# Fitting a minibinder to the sheet of an acetyltransferase

The surface covered by this binder runs across the β-strands of a GCN5-related N-acetyltransferase from Cyanophyceae and out onto the neighbouring loops and helices. It mixes aliphatic and aromatic side chains with polar and charged ones.

Target sequence: MQRHFAQLNNGTGLWAIALKDSREIVGTIILIQLRDEKENLTQDYEIGWHLKKSAWGKGYATEAAKAILDYGFNTLKLPVIYAIARSENVRSLRVIQRLGMIPIGRTNRYYKMELEMFKLEAPKEQTHE

The starting minibinder, 86 residues long: SGLTPEEERELAEAEAALEKSNNAIEAIQLGKATAEERAEVLLGLISLPQYRPLIRKAKTIYDLGRIWKIMVARIDELEDKEEAGN

Here is the predicted structure of the unmutated complex.
Amino acid sequence: MQRHFAQLNNGTGLWAIALKDSREIVGTIILIQLRDEKENLTQDYEIGWHLKKSAWGKGYATEAAKAILDYGFNTLKLPVIYAIARSENVRSLRVIQRLGMIPIGRTNRYYKMELEMFKLEAPKEQTHE
Amino acid sequence: SGLTPEEERELAEAEAALEKSNNAIEAIQLGKATAEERAEVLLGLISLPQYRPLIRKAKTIYDLGRIWKIMVARIDELEDKEEAGN
């Protein structure tokens, strides 16, 4: 099963997740800048997603997130991407784990909530020879 | 379910708003969006009165992602509560 991201740089940081075969829209994925406590944009980026309930448990969020992480690292040249989730949101935490994101502790800095925070650093360029 | 009737209504309204936003996001993603379709991301969100002040302040596309995340965090909370109340 394949996601269609025909134009990844759409200027919004939001993408609909559509199934290739049916064109059914099953959710949203985002790559947006975090804001500080004064609501100013920072250079730190957050990835996030939501799937409609009928689409849960089928690997769609993980597949879409991998594509957006690749875009963020390789096109936007981001050095690190974050994910932030409530500890009760086990479905999102499993996707975070499958993406290989590293826990960096809890935070109350964002969205007026106590949240678990994760990061993934850009892969280093490999040099052969 | 594990939700009150008010919470069930809130979740249903938020899911409908998200669906409208997702349709408009797909049009933008495919390079087919009209000005009206770009505005529909905001329109889906403004049906939820708790987000109306944020939407009134929205000046740029970057504001839409933050509003989306705030709305989705609430949807996730309600879905988690619904699952726990089975």
């Amino acid at each position: 099963m394949q996601r269609h991201f025909a134009q990844l740089n759409n200027g919004t940081g939001l993408w609909a997740i559509a199934l290739k075969d049916s064109r059914e829209i099953v959710g949203t994925i985002i790559l947006i800048q975090l804001r500080d406590e004064k609501e100013n944009l920072t250079q730190d980026y957050e990835i996030g997603w939501h799937l409609k309930k009928s689409a849960w448990g089928k690997g769609y969020a993980t597949e879409a997130a991998k594509a957006i992480l690749d875009y963020g690292f390789n096109t936007l040249k981001l050095p690190v991407i974050y994910a932030i989730a409530r500890s009760e949101n086990v479905r999102s935490l499993r996707v975070i784990q499958r993406l290989g994101m590293i826990p960096i502790g809890r935070t109350n800095r964002y969205y007026k909530m106590e949240l678990e925070m994760f990061k993934l650093e850009a892969p280093k360029e490999q040099t052969h020879e | 379910s594990g939700l009150t009737p008010e919470e069930e209504r809130e979740l249903a309204e938020a899911e409908a708003a998200l669906e409208k936003s997702n349709n408009a996001i797909e049009a933008i993603q495919l390079g087919k969006a009209t000005a009206e379709e770009r505005a529909e991301v905001l329109l889906g969100l403004i049906s939820l009165p708790q987000y109306r002040p944020l939407i009134r302040k929205a000046k740029t596309i970057y504001d839409l992602g933050r509003i989306w995340k705030i709305m989705v965090a609430r949807i996730d909370e309600l879905e988690d509560k619904e699952e726990a109340g089975n």

Every structure and every effect on binding described here came from computation rather than laboratory measurement. Each design was made from the best one so far, called the reference, and its mutations were carried forward only if it ranked better.

## The binder's strand and fourth helix

The first design combined Glu26→Phe, in the binder's strand, with Ala73→Phe, in its fourth helix, and ranked better than the start. Glu26 had formed a salt bridge with target Arg23. In a shifted pose, Phe26 lay against target Ala18, Leu19, Lys20 and Arg23, and its backbone hydrogen-bonded to that of Ala18. Ala73 had only grazed target Met113, whereas Phe73 reached Arg86, Tyr111, Met113 and Leu115. Both rings plausibly buried more surface, though neither can be credited alone. This design became the reference.

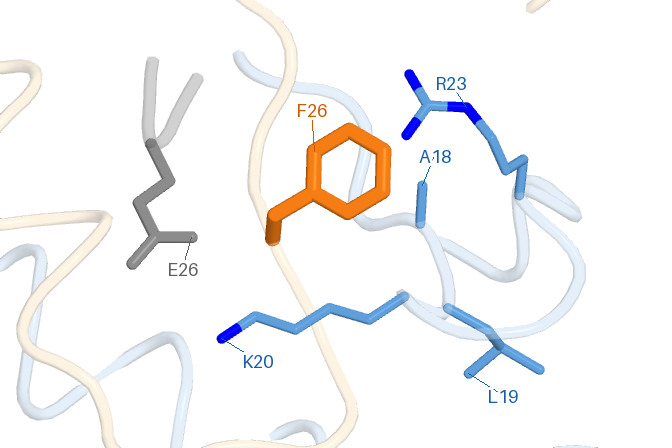
Glu26→Phe beside target Ala18, Leu19, Lys20 and Arg23, with the old side chain in gray (overlaid on the new pose), the new one in orange and target residues in blue. Dashes in these pictures mark polar contacts in a single prediction; some don't hold up in repeat predictions, and the text doesn't count them.

Pairing Ala24→Asp, in the loop before the strand, with Phe73→Gly made predicted binding far weaker. Asp24 kept the backbone hydrogen bond to target Lys20 but lost alanine's contact with Tyr60, while Gly73 gave up the whole patch the ring had covered. Lost packing at either site could account for the drop, and both mutations were discarded.

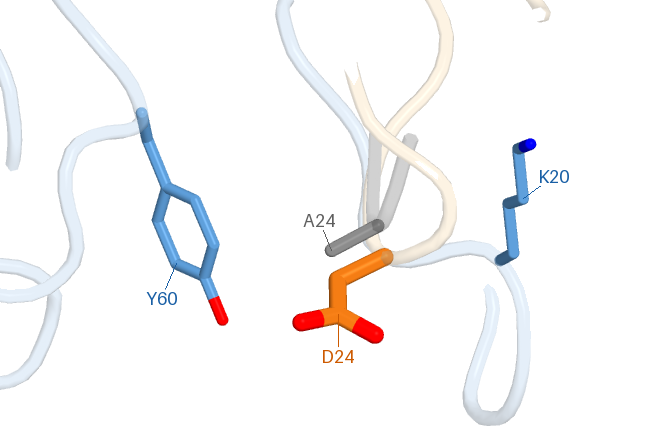
Ala24→Asp with target Lys20 and Tyr60.

The design carrying Glu7→Phe, in the first helix, and Trp68→Gly, in the fourth, ranked far worse and was dropped. Glu7 had no lasting contact with the target, but Trp68 had rested against target Leu14, Thr28 and His50 and hydrogen-bonded to Thr28. The variant could not be placed reliably on the target. Removal of the large indole is the likelier cause, although this pair did not isolate it.

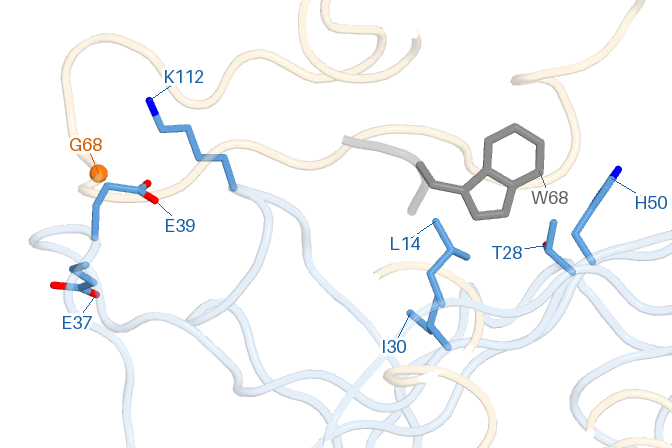
Trp68→Gly, overlaid on the earlier pose, with target residues including Leu14, Thr28, Ile30 and His50.

## The beginning of the fourth helix

Tyr62→Trp was predicted to be neutral. The tyrosine had hydrogen-bonded to target Thr12 and Gln33 and also touched Ile32 and Leu41. Tryptophan retained just the Gln33 bond and the Leu41 contact, which suggests that the tyrosine's other interactions added little overall. The reference stayed as it was.

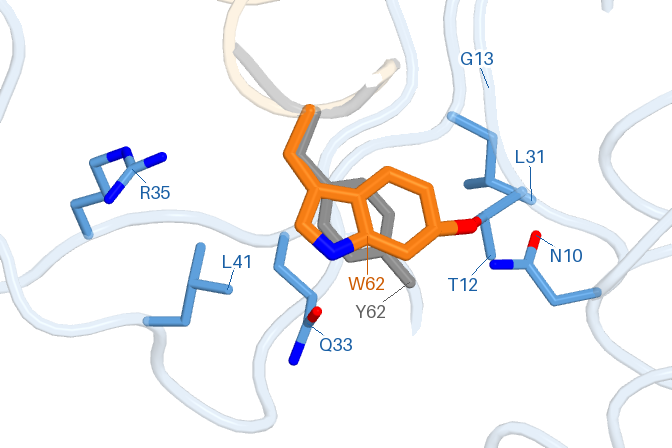
Tyr62→Trp among target residues including Thr12, Gln33 and Leu41.

With Leu64→Arg, the modelled interaction got much weaker. Binder Leu64 had made a hydrophobic contact with target Leu14, and the arginine variant had no dependable binding arrangement. A charge is costly to bury against a nonpolar partner, which may be the reason. Leucine was retained.

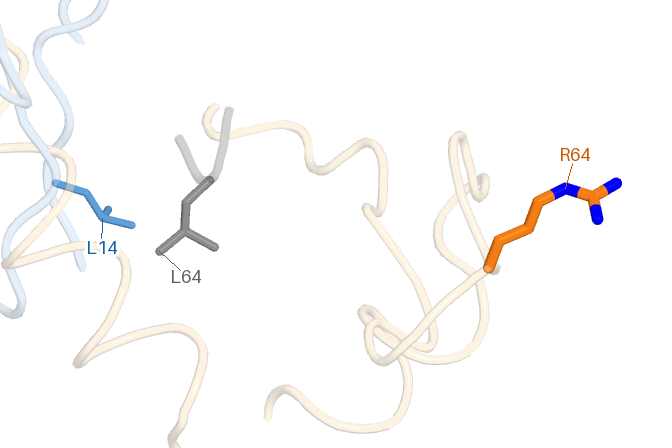
Leu64→Arg, overlaid on the earlier pose, next to target Leu14.

Tyr62→Asp was predicted to be beneficial. Aspartate preserved the hydrogen bond to target Thr12 and the contact with Ile32, and it bonded to the backbone of Gln33. The Leu41 contact went, as did one between binder Leu30 and target Trp15. Together with the neutral tryptophan, this suggests that a well-placed hydrogen-bond acceptor mattered more here than an aromatic ring. Asp62 joined the reference.

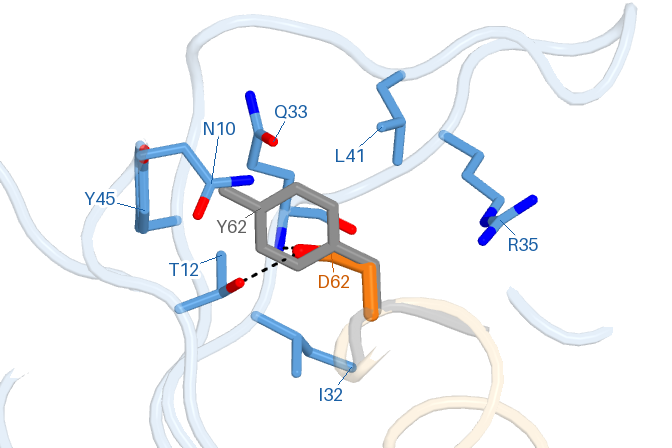
Tyr62→Asp with nearby target residues including Thr12, Ile32, Gln33 and Arg35.

## Around the second helix and the strand

Ile46→His, in the loop after the binder's second helix, ranked far worse and was not kept. Both side chains touched target His50. Elsewhere some contacts appeared, while binder Arg66 and Ile70 lost their packing with target Tyr111, and binder Lys69 with target Ile30. The polar imidazole may have been a poor substitute for a branched hydrocarbon, but the contacts do not clearly explain so large an effect.

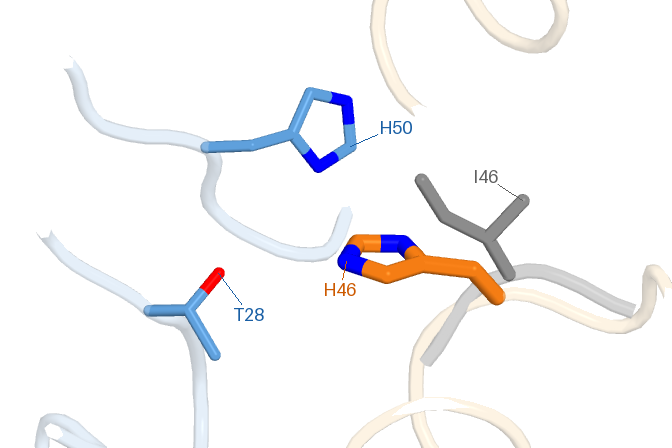
Ile46→His near target Thr28 and His50.

Leu30→Arg, just after the strand, and Leu45→Glu, in the second helix, were together predicted to be strongly deleterious. Leu30 had shared a backbone hydrogen bond with target Leu14 and nestled against Leu14 and Ala16. Leu45 had covered target Ile25, Val26 and Gly27. Neither charged replacement held a stable contact, and the pose moved, taking binder Ile25 off target Ile17 and Tyr60. Charge probably suited these nonpolar sites badly, though the two effects cannot be separated. Both leucines stayed.

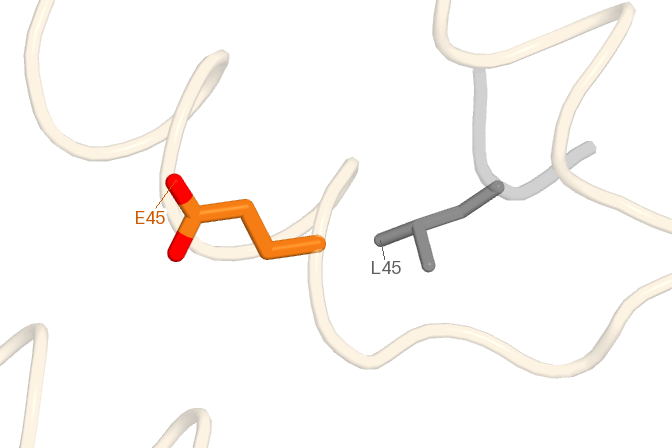
Leu45→Glu, with the old binder overlaid on the new pose and no target residue near enough to draw.

Predicted binding was weaker with Asn23→Gln, in the loop before the strand. Either amide only brushed target Lys20 and Glu63, so the local contacts offer no explanation. Farther away, contacts were both gained and lost, the losses including the bond from binder Asp62 to the backbone of target Gln33. The reference kept Asn23.

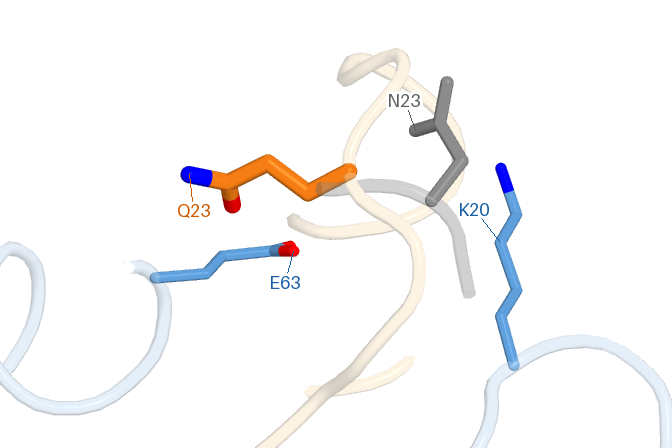
Asn23→Gln beside target Lys20 and Glu63.

Within the strand, Gln29→Asn made the modelled interaction stronger. Glutamine had leaned on target Trp15, and asparagine touched both Trp15 and Leu8, although binder Glu77 lost its contact with target Arg86. Shorter by a methylene group, the new amide may have fitted more snugly against this patch. The design became the new reference.

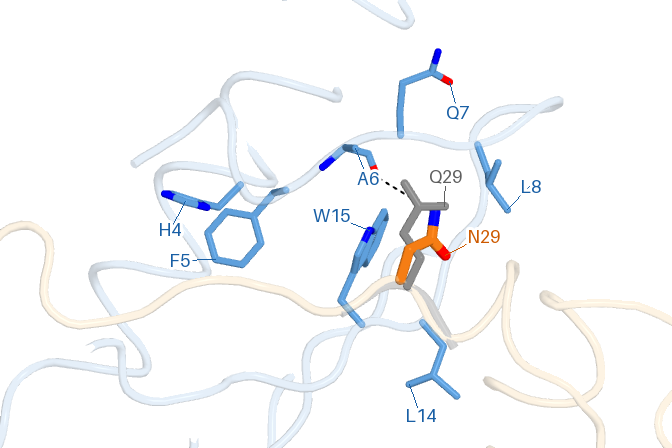
Gln29→Asn with target residues including Phe5, Leu8 and Trp15.

## Along the face of the fourth helix

Gly65→Tyr ranked far worse and was set aside. Glycine had made only glancing contact with target Ile30 and Ile32, whereas tyrosine pressed against both and against Leu14. The binder shifted, and its Ile28 and Val41 came away from target Ile25. Glycine probably let the helix sit close to the sheet, so the ring gained local contacts at the expense of the wider fit.

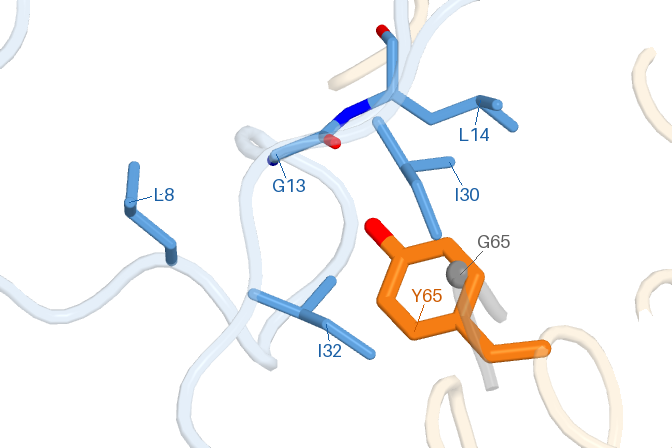
Gly65→Tyr among target residues including Leu14, Ile30 and Ile32.

Arg66→His left predicted binding about the same. Arginine had formed a salt bridge with target Glu39 but also sat near the positive charge of target Arg35. Histidine lost both interactions while still lying against Arg35 and Tyr111, so the lost attraction and the relieved repulsion may have cancelled. Arg66 remained.

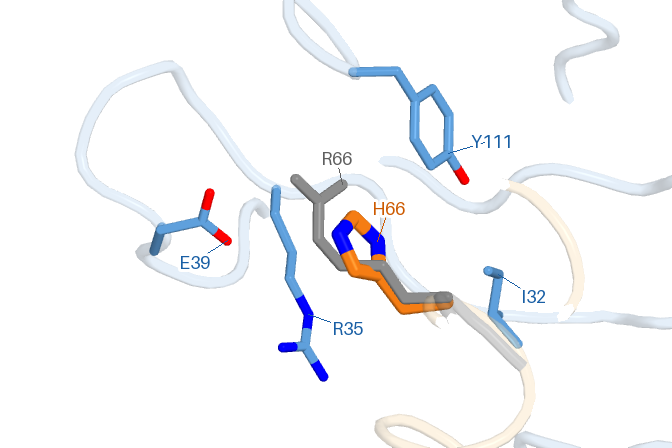
Arg66→His with target Ile32, Arg35, Glu39 and Tyr111.

Ile67→Val was predicted to be neutral and was not adopted. Neither side chain engaged the target consistently, so trimming a carbon here presumably mattered little to the interface.

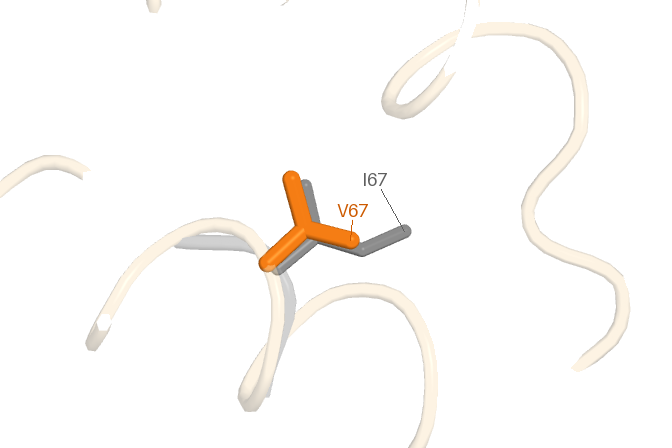
Ile67→Val, with no target residue close enough to be shown.

Farther along the helix, Asp80→Glu ranked level with the reference, which kept its aspartate. Both acids formed a salt bridge with target Arg86. The longer glutamate also reached target Glu88, where repulsion between like charges may have offset the added contact.

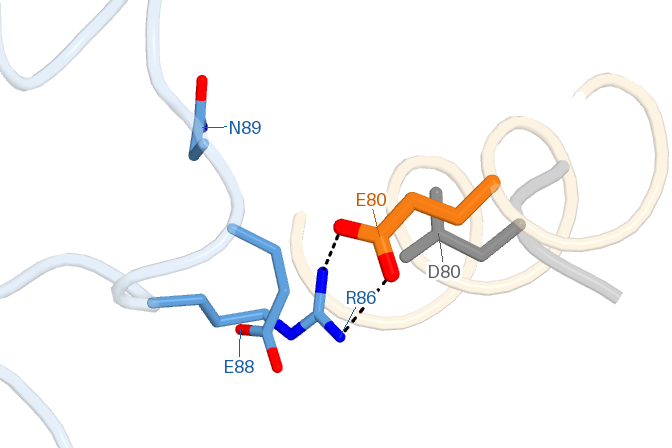
Asp80→Glu near target Arg86, Glu88 and Asn89.

After Trp68→Arg, predicted binding was far weaker. Arginine still touched and hydrogen-bonded to target Thr28, but it lost the indole's contact with Leu14. A hydrogen-bond donor was apparently not enough at a site that seemed to need a broad, largely nonpolar surface too. Trp68 was retained.

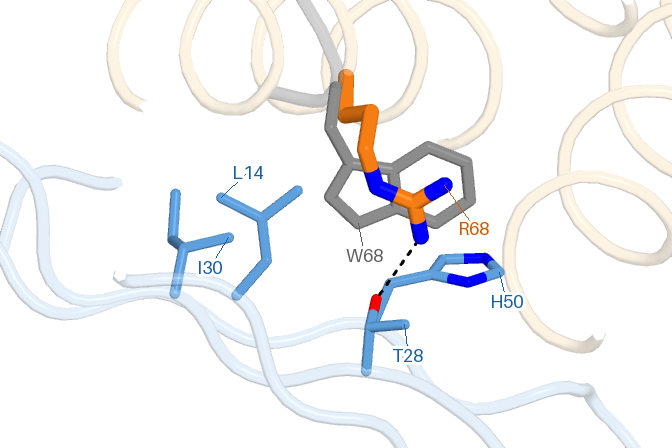
Trp68→Arg with target Leu14, Thr28, Ile30 and His50.

Combining Gly65→Tyr with Lys69→Arg was predicted to be highly deleterious. Tyr65 lay against target Ile32, which glycine had only skimmed, and the pose shifted, drawing binder Ile61 away from target Thr12 and Gly13. Arg69 kept lysine's salt bridge to target Glu46 and its contact with Tyr111, but lost the Ile30 contact and the hydrogen bond to the backbone of Ile84. Because Tyr65 alone had already ranked far worse, the arginine's own effect is unknown. Neither mutation was carried forward.

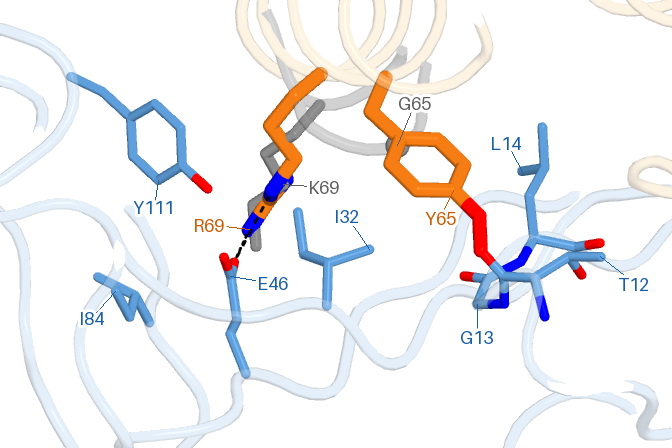
Gly65→Tyr and Lys69→Arg with target residues including Ile32, Glu46, Ile84 and Tyr111.

## The whole interface

The best design overall carried Glu26→Phe, Gln29→Asn, Tyr62→Asp and Ala73→Phe. It ranked far better than the start, and its interface was predicted with confidence.

Final sequence: SGLTPEEERELAEAEAALEKSNNAIFAINLGKATAEERAEVLLGLISLPQYRPLIRKAKTIDDLGRIWKIMVFRIDELEDKEEAGN

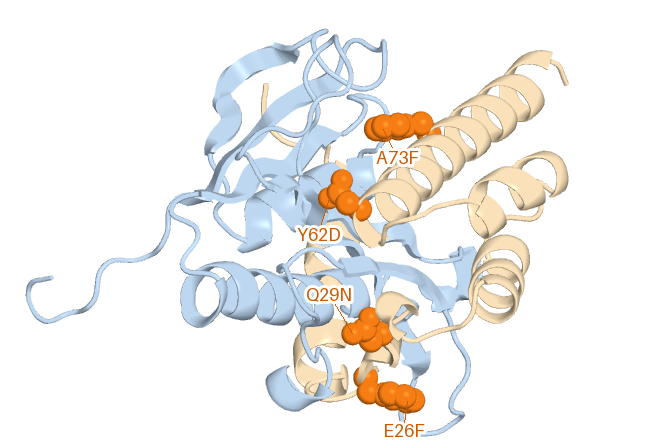
The final complex, with the target in pale blue, the binder in pale orange and the side chains that differ from the start as orange spheres.

The predictions favor a binder that holds this target with both a strand and a helix. In and around the strand, binder positions 24, 26, 28 and 30 pair their backbones with target Lys20, Ala18, Ala16 and Leu14, and a short amide at 29 suits target Leu8 and Trp15. Phenylalanines at 26 and 73 are favored as a pair, one along target Ala18 to Arg23 and the other on the patch around Tyr111 and Met113.

On the fourth helix, the favored side chains are a small hydrogen-bond acceptor at 62, leucine at 64, glycine at 65 and tryptophan at 68. Binder Asp63, Lys69 and Asp80 supply salt bridges to target Arg35, Glu46 and Arg86, although their individual worth was not established. Positions 66, 67 and 80 tolerated the substitutions tried.

The predictions argue against bulk at 65, arginine at 64 or 68, histidine at 46, a longer amide at 23, and charging Leu30 and Leu45 together. Overall, they favor keeping the side chains that meet target Leu14 and the adjoining sheet hydrophobic, while leaving the helix room to lie close.